# Designing a minibinder for a dTTP/UTP pyrophosphatase

An arginine stands out from one helix of our target, the dTTP/UTP pyrophosphatase of *Cereibacter sphaeroides*. The site around it combines small and hydrophobic side chains with an asparagine and two aspartates. Our binder has 63 residues and approaches with an N-terminal loop and two helices.

Target sequence: MTLILGSASPRRRELLAQLGVTPDAILPPDIDEEPRRGELPRPYCARLAAEKAAAVAAGPEDVVLCADTTVALGRRILGKPADAGEAARFLVALGGRRHEVITAVAVRRGDRLWQREVVSQVKMKRLSDLELNAYLASGEWEGKAGGYAIQGLASAFIPWISGSFTGIVGLPLAETATLLAAAGVPLYRAAA

Starting binder: RRSPISQAMVRRMLRQLRAALRAYRRQGGPGAERRIRIVEELLRIWENQLEEVKAEEAEEAAQ

Predicted starting complex, target first:
Amino acid sequence: MTLILGSASPRRRELLAQLGVTPDAILPPDIDEEPRRGELPRPYCARLAAEKAAAVAAGPEDVVLCADTTVALGRRILGKPADAGEAARFLVALGGRRHEVITAVAVRRGDRLWQREVVSQVKMKRLSDLELNAYLASGEWEGKAGGYAIQGLASAFIPWISGSFTGIVGLPLAETATLLAAAGVPLYRAAA
Amino acid sequence: RRSPISQAMVRRMLRQLRAALRAYRRQGGPGAERRIRIVEELLRIWENQLEEVKAEEAEEAAQ
Repeated sequence: MTLILGSASPRRRELLAQLGVTPDAILPPDIDEEPRRGELPRPYCARLAAEKAAAVAAGPEDVVLCADTTVALGRRILGKPADAGEAARFLVALGGRRHEVITAVAVRRGDRLWQREVVSQVKMKRLSDLELNAYLASGEWEGKAGGYAIQGLASAFIPWISGSFTGIVGLPLAETATLLAAAGVPLYRAAA
Repeated sequence: RRSPISQAMVRRMLRQLRAALRAYRRQGGPGAERRIRIVEELLRIWENQLEEVKAEEAEEAAQ
């Protein structure tokens, strides 16, 4: 059995290692990630995870694991910021409020597809000028949905979460373990 | 739709960063060059935001 991780995210690889899982290959698919007109954040996230899983080249017995993580402020999808200015706008909008982090997981084996969505709430405190500028200068906003990564400096801004911490990072391990087990992937192997 | 960033906020950021830059240049010493480069990059970011926010507020006033 071959396990293929359809994601370039180093965070997802690290999270899988916590389950004792090392993918045999890392094959990120290249799909159109633009939201459809009027598309709401949860359906958007679920659609992308499924489309990624379908796009990975794999044999009939290969197991493909894909995920998508979406930051939502109400109905707004806060994607990866194009530049530091957009990151600043995201962080100011999120500050002093709760928002959702949605991670959708898709596992494919042959014609079989297992899926789960995990929604978490995150409260971000209001940022001081110093905190915002320090975060922008850190570069940790780059490539991150919503303009931040919870693992890092932004953890100092997040006093409360509800849901799956690993889901907020990028791969909800409780749900992922269930889907991988259903697809026949062995879990919980000791390092060695 | 409202911008989360106002001209007042951007001007406040620029004032603080310009003051920090002057202080770092006066002090000098090891690490001053790195701190100056960081502040100069932040100034660029907020100067860009000033132009964008001015344009957004002008567009809103014209409606």

All structures and outcomes here are computed predictions, and none has been checked by experiment. Each mutant is made from the parent sequence, meaning the best design so far. Mutations always refer to the binder, and target residues are marked as such.

## The two helices at the interface

The I45V/Q49E/E51A mutant is compared with the parent sequence, and its predicted binding is about equivalent. On helix 2, the smaller Val45 still rests against target Ala84, and Glu49 turns a hydrogen bond with target Arg89 into a salt bridge. Position 51 has no lasting contact either way, while binder Trp46 loses touch with target Leu136. The set brings no net gain and is dropped.

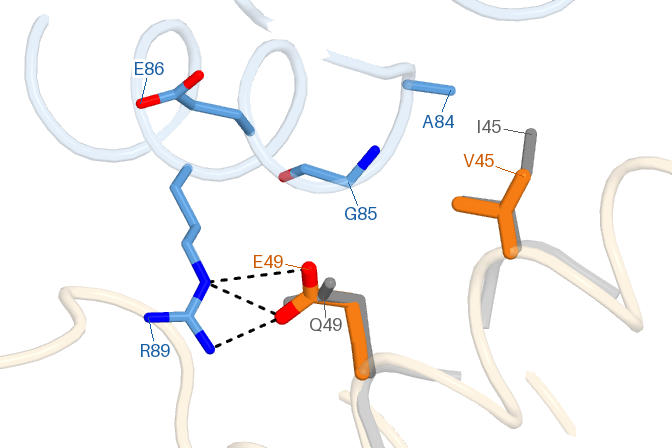
Q49E and I45V beside target Ala84, Gly85 and Arg89, with old side chains in gray, new ones in orange and target residues in blue. In every panel, a dashed line is a polar contact in that particular model; the text goes by what most predictions agree on, which may be fewer bonds.

Relative to the parent sequence, M13L is predicted to strongly disfavor complex formation. Leucine, like methionine, lies against target Asp129 from helix 1, but binder Ser3 and Pro4 lose their contacts with target Arg89. Perhaps a branched side chain fits less well than flexible methionine and shifts the binder.

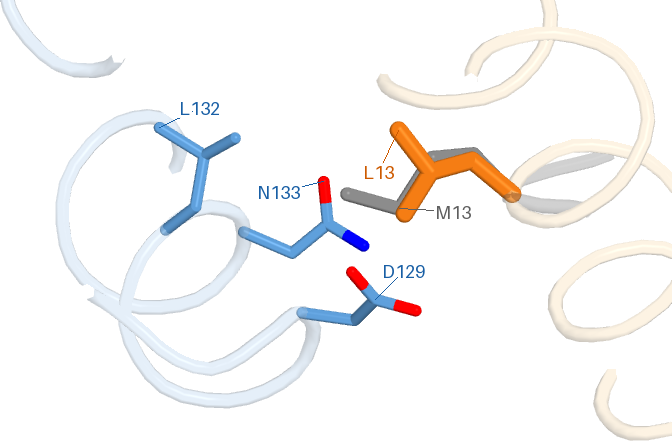
M13L with target Asp129, Leu132 and Asn133.

For M13I/I45V/Q49E, the computed verdict on binding is very unfavorable. The original residues meet target Asp129, Ala84, Gly85 and Arg89, whereas the mutant cannot be placed reliably. Since I45V and Q49E are tolerated in the first mutant, suspicion falls on branched Ile13, although it is not tested alone.

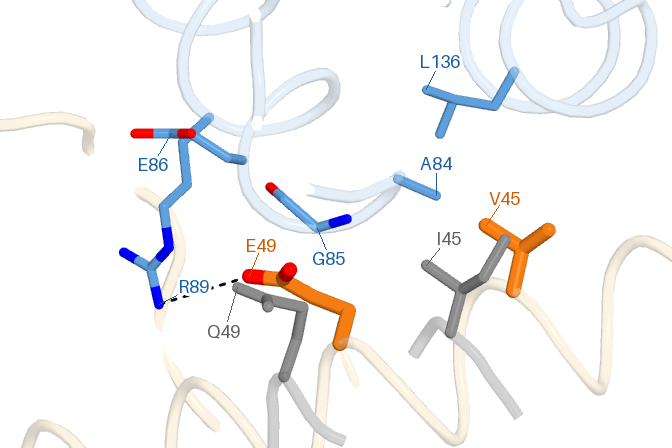
Q49E and I45V with target Ala84, Gly85, Arg89 and Leu136.

Owing to L42S/I45L/W46H, the modelled complex weakens greatly. In the parent sequence, Leu42 covers target Asn133 and Ala137, and Ile45 meets target Ala84. Trp46 sits against target Ala88, Leu132 and Leu136 and hydrogen bonds to target Asn133. The mutant has no dependable binding mode. Smaller, more polar side chains plausibly strip away hydrophobic packing, but we cannot divide the blame among the three mutations.

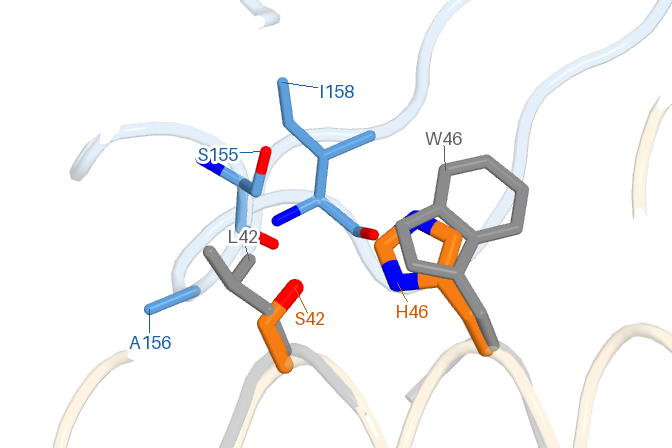
W46H and L42S near target Ser155, Ala156 and Ile158, with the old binder laid onto the new pose.

## Along helix 1 and across to helix 2

If we introduce Q16K, we can expect tighter binding. Gln16 on helix 1 touches target Asp129 and hydrogen bonds to it, while lysine forms a salt bridge there. A positive charge suits this carboxylate, though that does not prove the bridge causes the gain. Q16K enters the parent sequence.

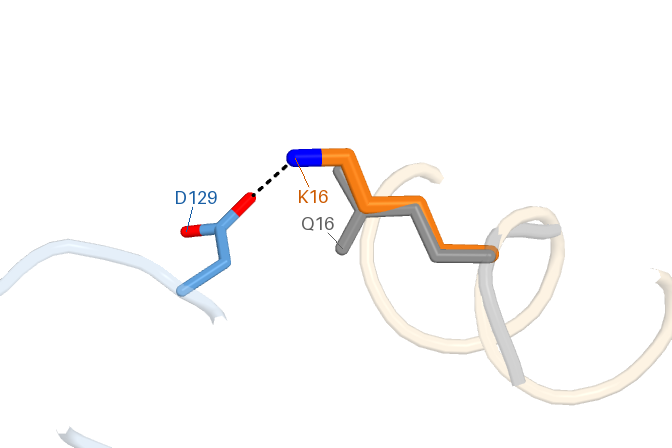
Q16K facing target Asp129.

The V10A mutant is judged better than the parent sequence in predicted binding. Neither valine nor alanine at this helix 1 position keeps contact with the target, and binder Ser3 and Glu56 actually lose their polar links to target Arg89. The contacts do not explain the improvement. V10A is carried forward.

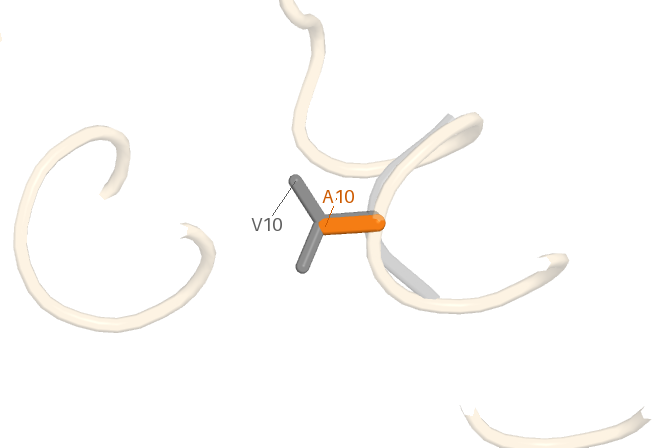
V10A, with no target residue near enough to draw.

Compared with the parent sequence, M13I/V39T/Q49E appears in the model to heavily disfavor the complex. Met13 normally meets target Asp129, Gln49 meets target Gly85 and Arg89, and Val39 has no stable partner. The mutant's placement is too uncertain to read contacts from. Replacement of Met13 is again the likely cause, though the other mutations may contribute.

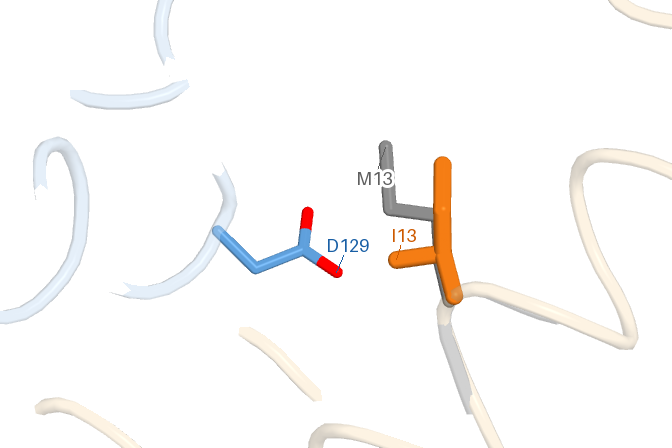
M13I near target Asp129, with the old binder superposed on the new pose.

Looking at K16R/A20E/Q49V, the predicted binding verdict is neutral. Arg16 leans on target Asp129 without a salt bridge, Glu20 stays out of contact like the alanine before it, and Val49 only grazes target Gly85 and Arg89. Binder Ser3 and Glu56 regain their links to that arginine, which may compensate, while binder Glu52 comes near the like charge of target Asp83. We keep the parent sequence.

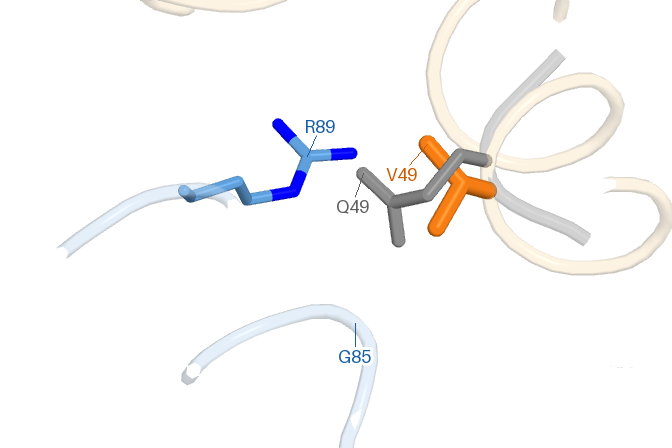
Q49V beside target Gly85 and Arg89.

## The charged stretch of helix 2

With E52K, the modelled complex holds about as before. Glu52 forms a salt bridge with target Arg89, whereas lysine only brushes that residue and target Asp83. Binder Ser3, Gln49 and Glu56 gain contacts with the arginine, and binder Ile5 leaves target Val92. Having other partners for the arginine may cushion the charge reversal. The mutation is not kept.

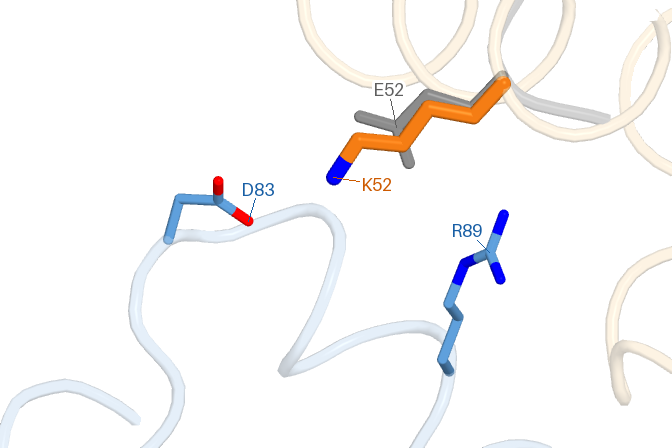
E52K with target Asp83 and Arg89.

If we introduce E47R, we should see steady binding, according to the prediction. Neither side chain at this helix 2 position engages the target, which probably explains why the charge matters so little. The parent sequence stays.

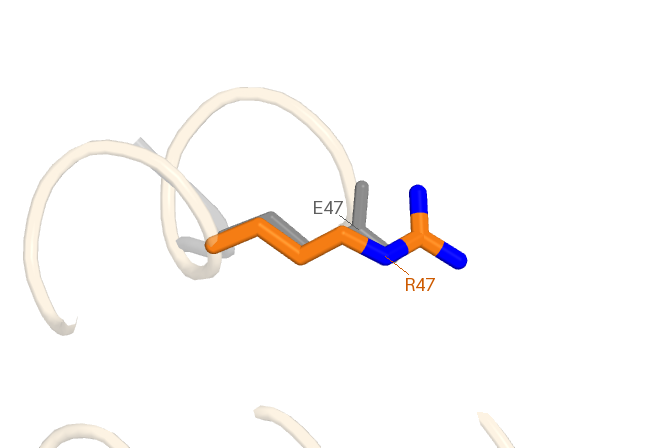
E47R, with no target residue within drawing range.

The E40L/Q49E/E52K mutant is judged slightly better than the parent sequence in computed binding. Position 40 remains out of contact. Glu49 lies against target Gly85 and Arg89, replacing the hydrogen bond to the arginine with a salt bridge, and binder Glu56 bridges to it too. Position 52 switches its salt bridge from target Arg89 to target Asp83. Because E52K alone is neutral, the charges may work as a pair, though a role for Leu40 is not excluded. All three mutations are carried forward.

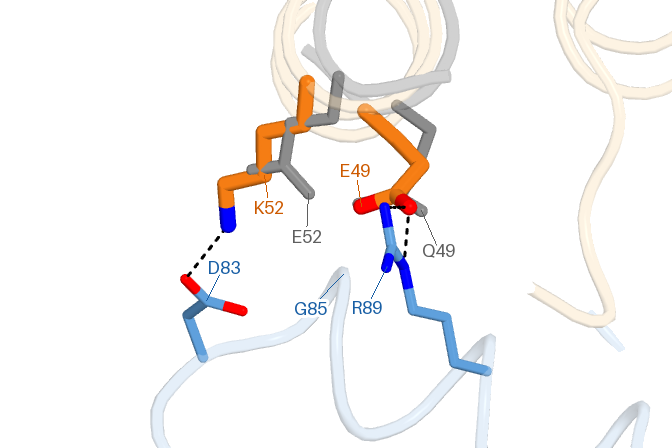
Q49E and E52K with target Asp83, Gly85 and Arg89.

Relative to this parent sequence, R35Q/E49Q/E57D is predicted to leave complex formation about unaffected. Positions 35 and 57 make no lasting contact before or after. Gln49 returns to a hydrogen bond with target Arg89, and binder Lys52 now lies against that like-charged residue. Binder Pro4, Leu42 and Trp46 also lose some packing. The salt bridge at position 49 thus seems dispensable here, and the parent sequence is retained.

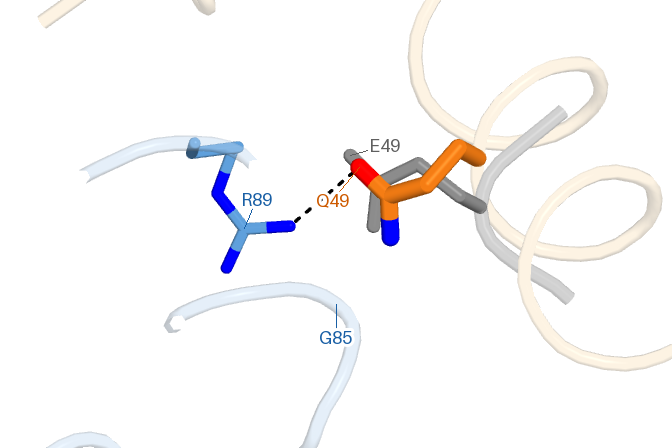
E49Q beside target Gly85 and Arg89.

## Helix 1 and the N-terminal loop

For K16N, the computed binding verdict is neutral. The short asparagine hardly reaches target Asp129, so the salt bridge goes, along with some packing by binder Leu42, Trp46 and Glu49. This cautions us against crediting the earlier Q16K gain to charge alone. Lys16 stays.

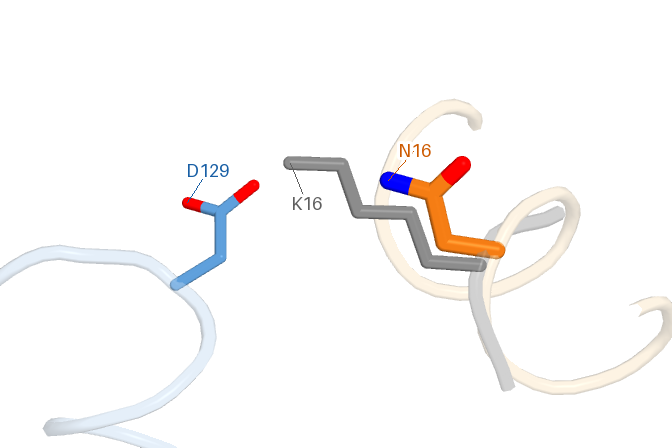
K16N facing target Asp129.

After R1S, the predicted complex remains about as stable as before. The first loop residue has no persistent target contact as either arginine or serine, so its identity probably matters little. Elsewhere, binder Glu49 loses its packing against target Arg89 but keeps the salt bridge. R1S is not adopted.

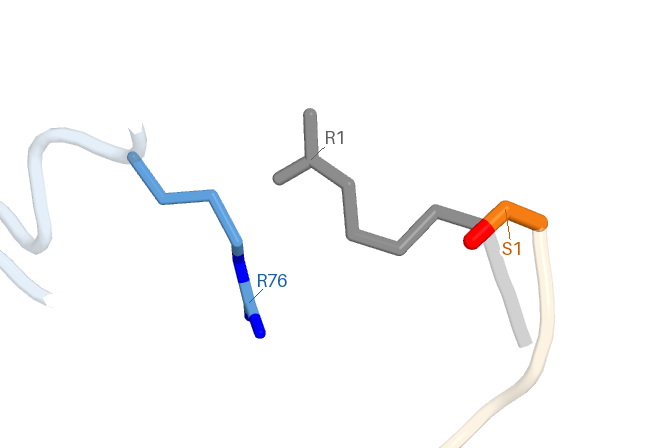
R1S near target Arg76.

## The target-facing sides of both helices

If we introduce W46L, we can expect much looser binding. The indole on helix 2 spans target Ala88, Leu132 and Leu136 and hydrogen bonds to target Asn133. With leucine, no reliable arrangement of the complex emerges. Hydrophobicity alone seems insufficient, as leucine has neither the broad ring nor its hydrogen bond donor. Trp46 stays.

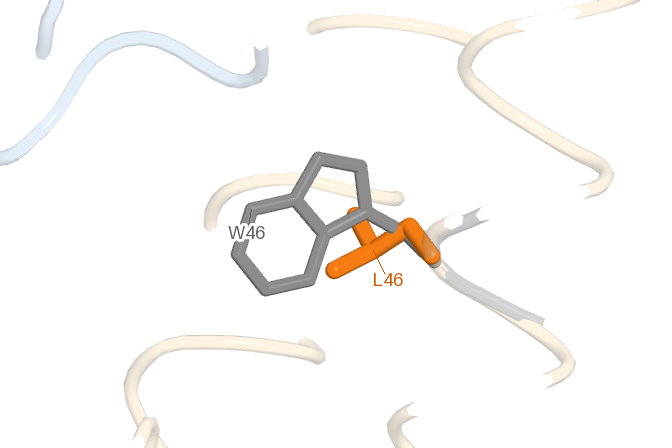
W46L, with the old binder overlaid on the new pose and no target residue close enough to show.

The K52E mutant is judged slightly worse than the parent sequence in predicted binding. Position 52 gives up target Asp83 to pair with target Arg89, and binder Glu56 loses its own bridge to that arginine. Binder Leu42 and Trp46 shed some packing, while binder Met13 reaches target Leu132. With Glu49 present, another glutamate may simply compete for the same partner. We keep Lys52.

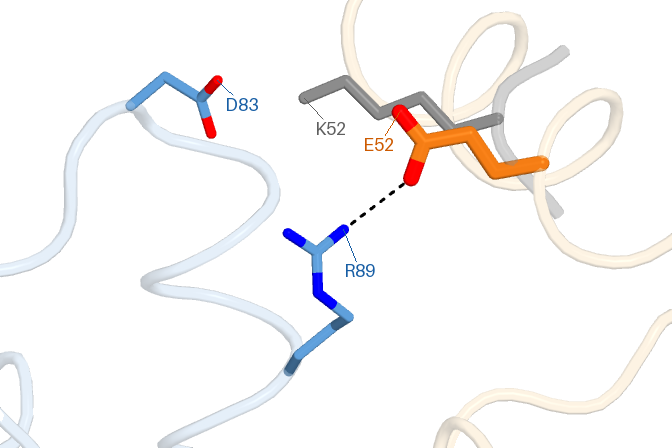
K52E with target Asp83 and Arg89.

Relative to the parent sequence, R12N seems in the model to leave complex formation unchanged. Arg12 on helix 1 forms a salt bridge with target Asp129, which asparagine scarcely touches. Binder Lys16 still pairs with that aspartate and may cover the loss. The mutation is not taken up.

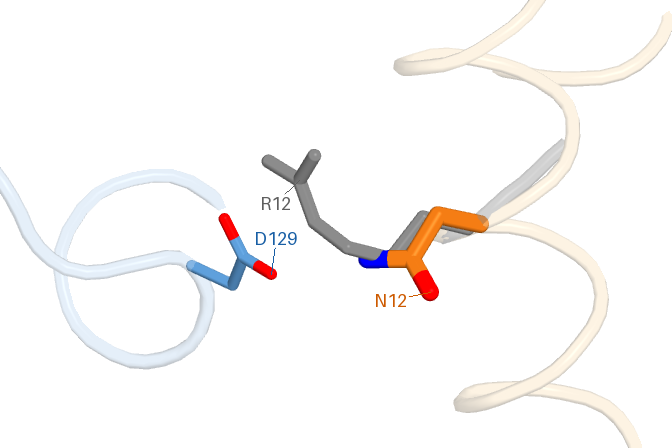
R12N facing target Asp129.

## The whole interface

The best design carries V10A/Q16K/E40L/Q49E/E52K. Its predicted binding is far better than that of the starting binder, and its interface is modelled with confidence.

Final binder: RRSPISQAMARRMLRKLRAALRAYRRQGGPGAERRIRIVLELLRIWENELEKVKAEEAEEAAQ

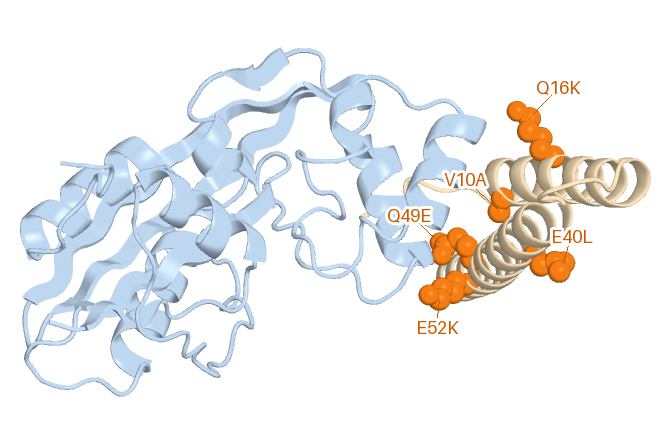
The final complex, with the target in pale blue, the binder in pale orange and side chains that differ from the start as orange spheres.

Above all, the predictions favor keeping two binder residues: a large aromatic Trp46 against target Ala88, Leu132, Asn133 and Leu136, and an unbranched Met13 beside target Asp129. Binder Pro4, Ile5, Met9, Leu42 and Ile45 supply the surrounding nonpolar packing, though none is tested alone. Alanine is preferred to valine at position 10, for reasons the contacts do not reveal.

Charge appears to provide finer adjustment. The predictions modestly favor an arrangement with Glu49 and Glu56 toward target Arg89 and Lys52 toward target Asp83. Binder Arg12 and Lys16 complement target Asp129, although either can become asparagine at little predicted cost. The changes to avoid are branched residues at position 13, smaller residues at position 46 and, less seriously, glutamate at position 52 when position 49 is already acidic.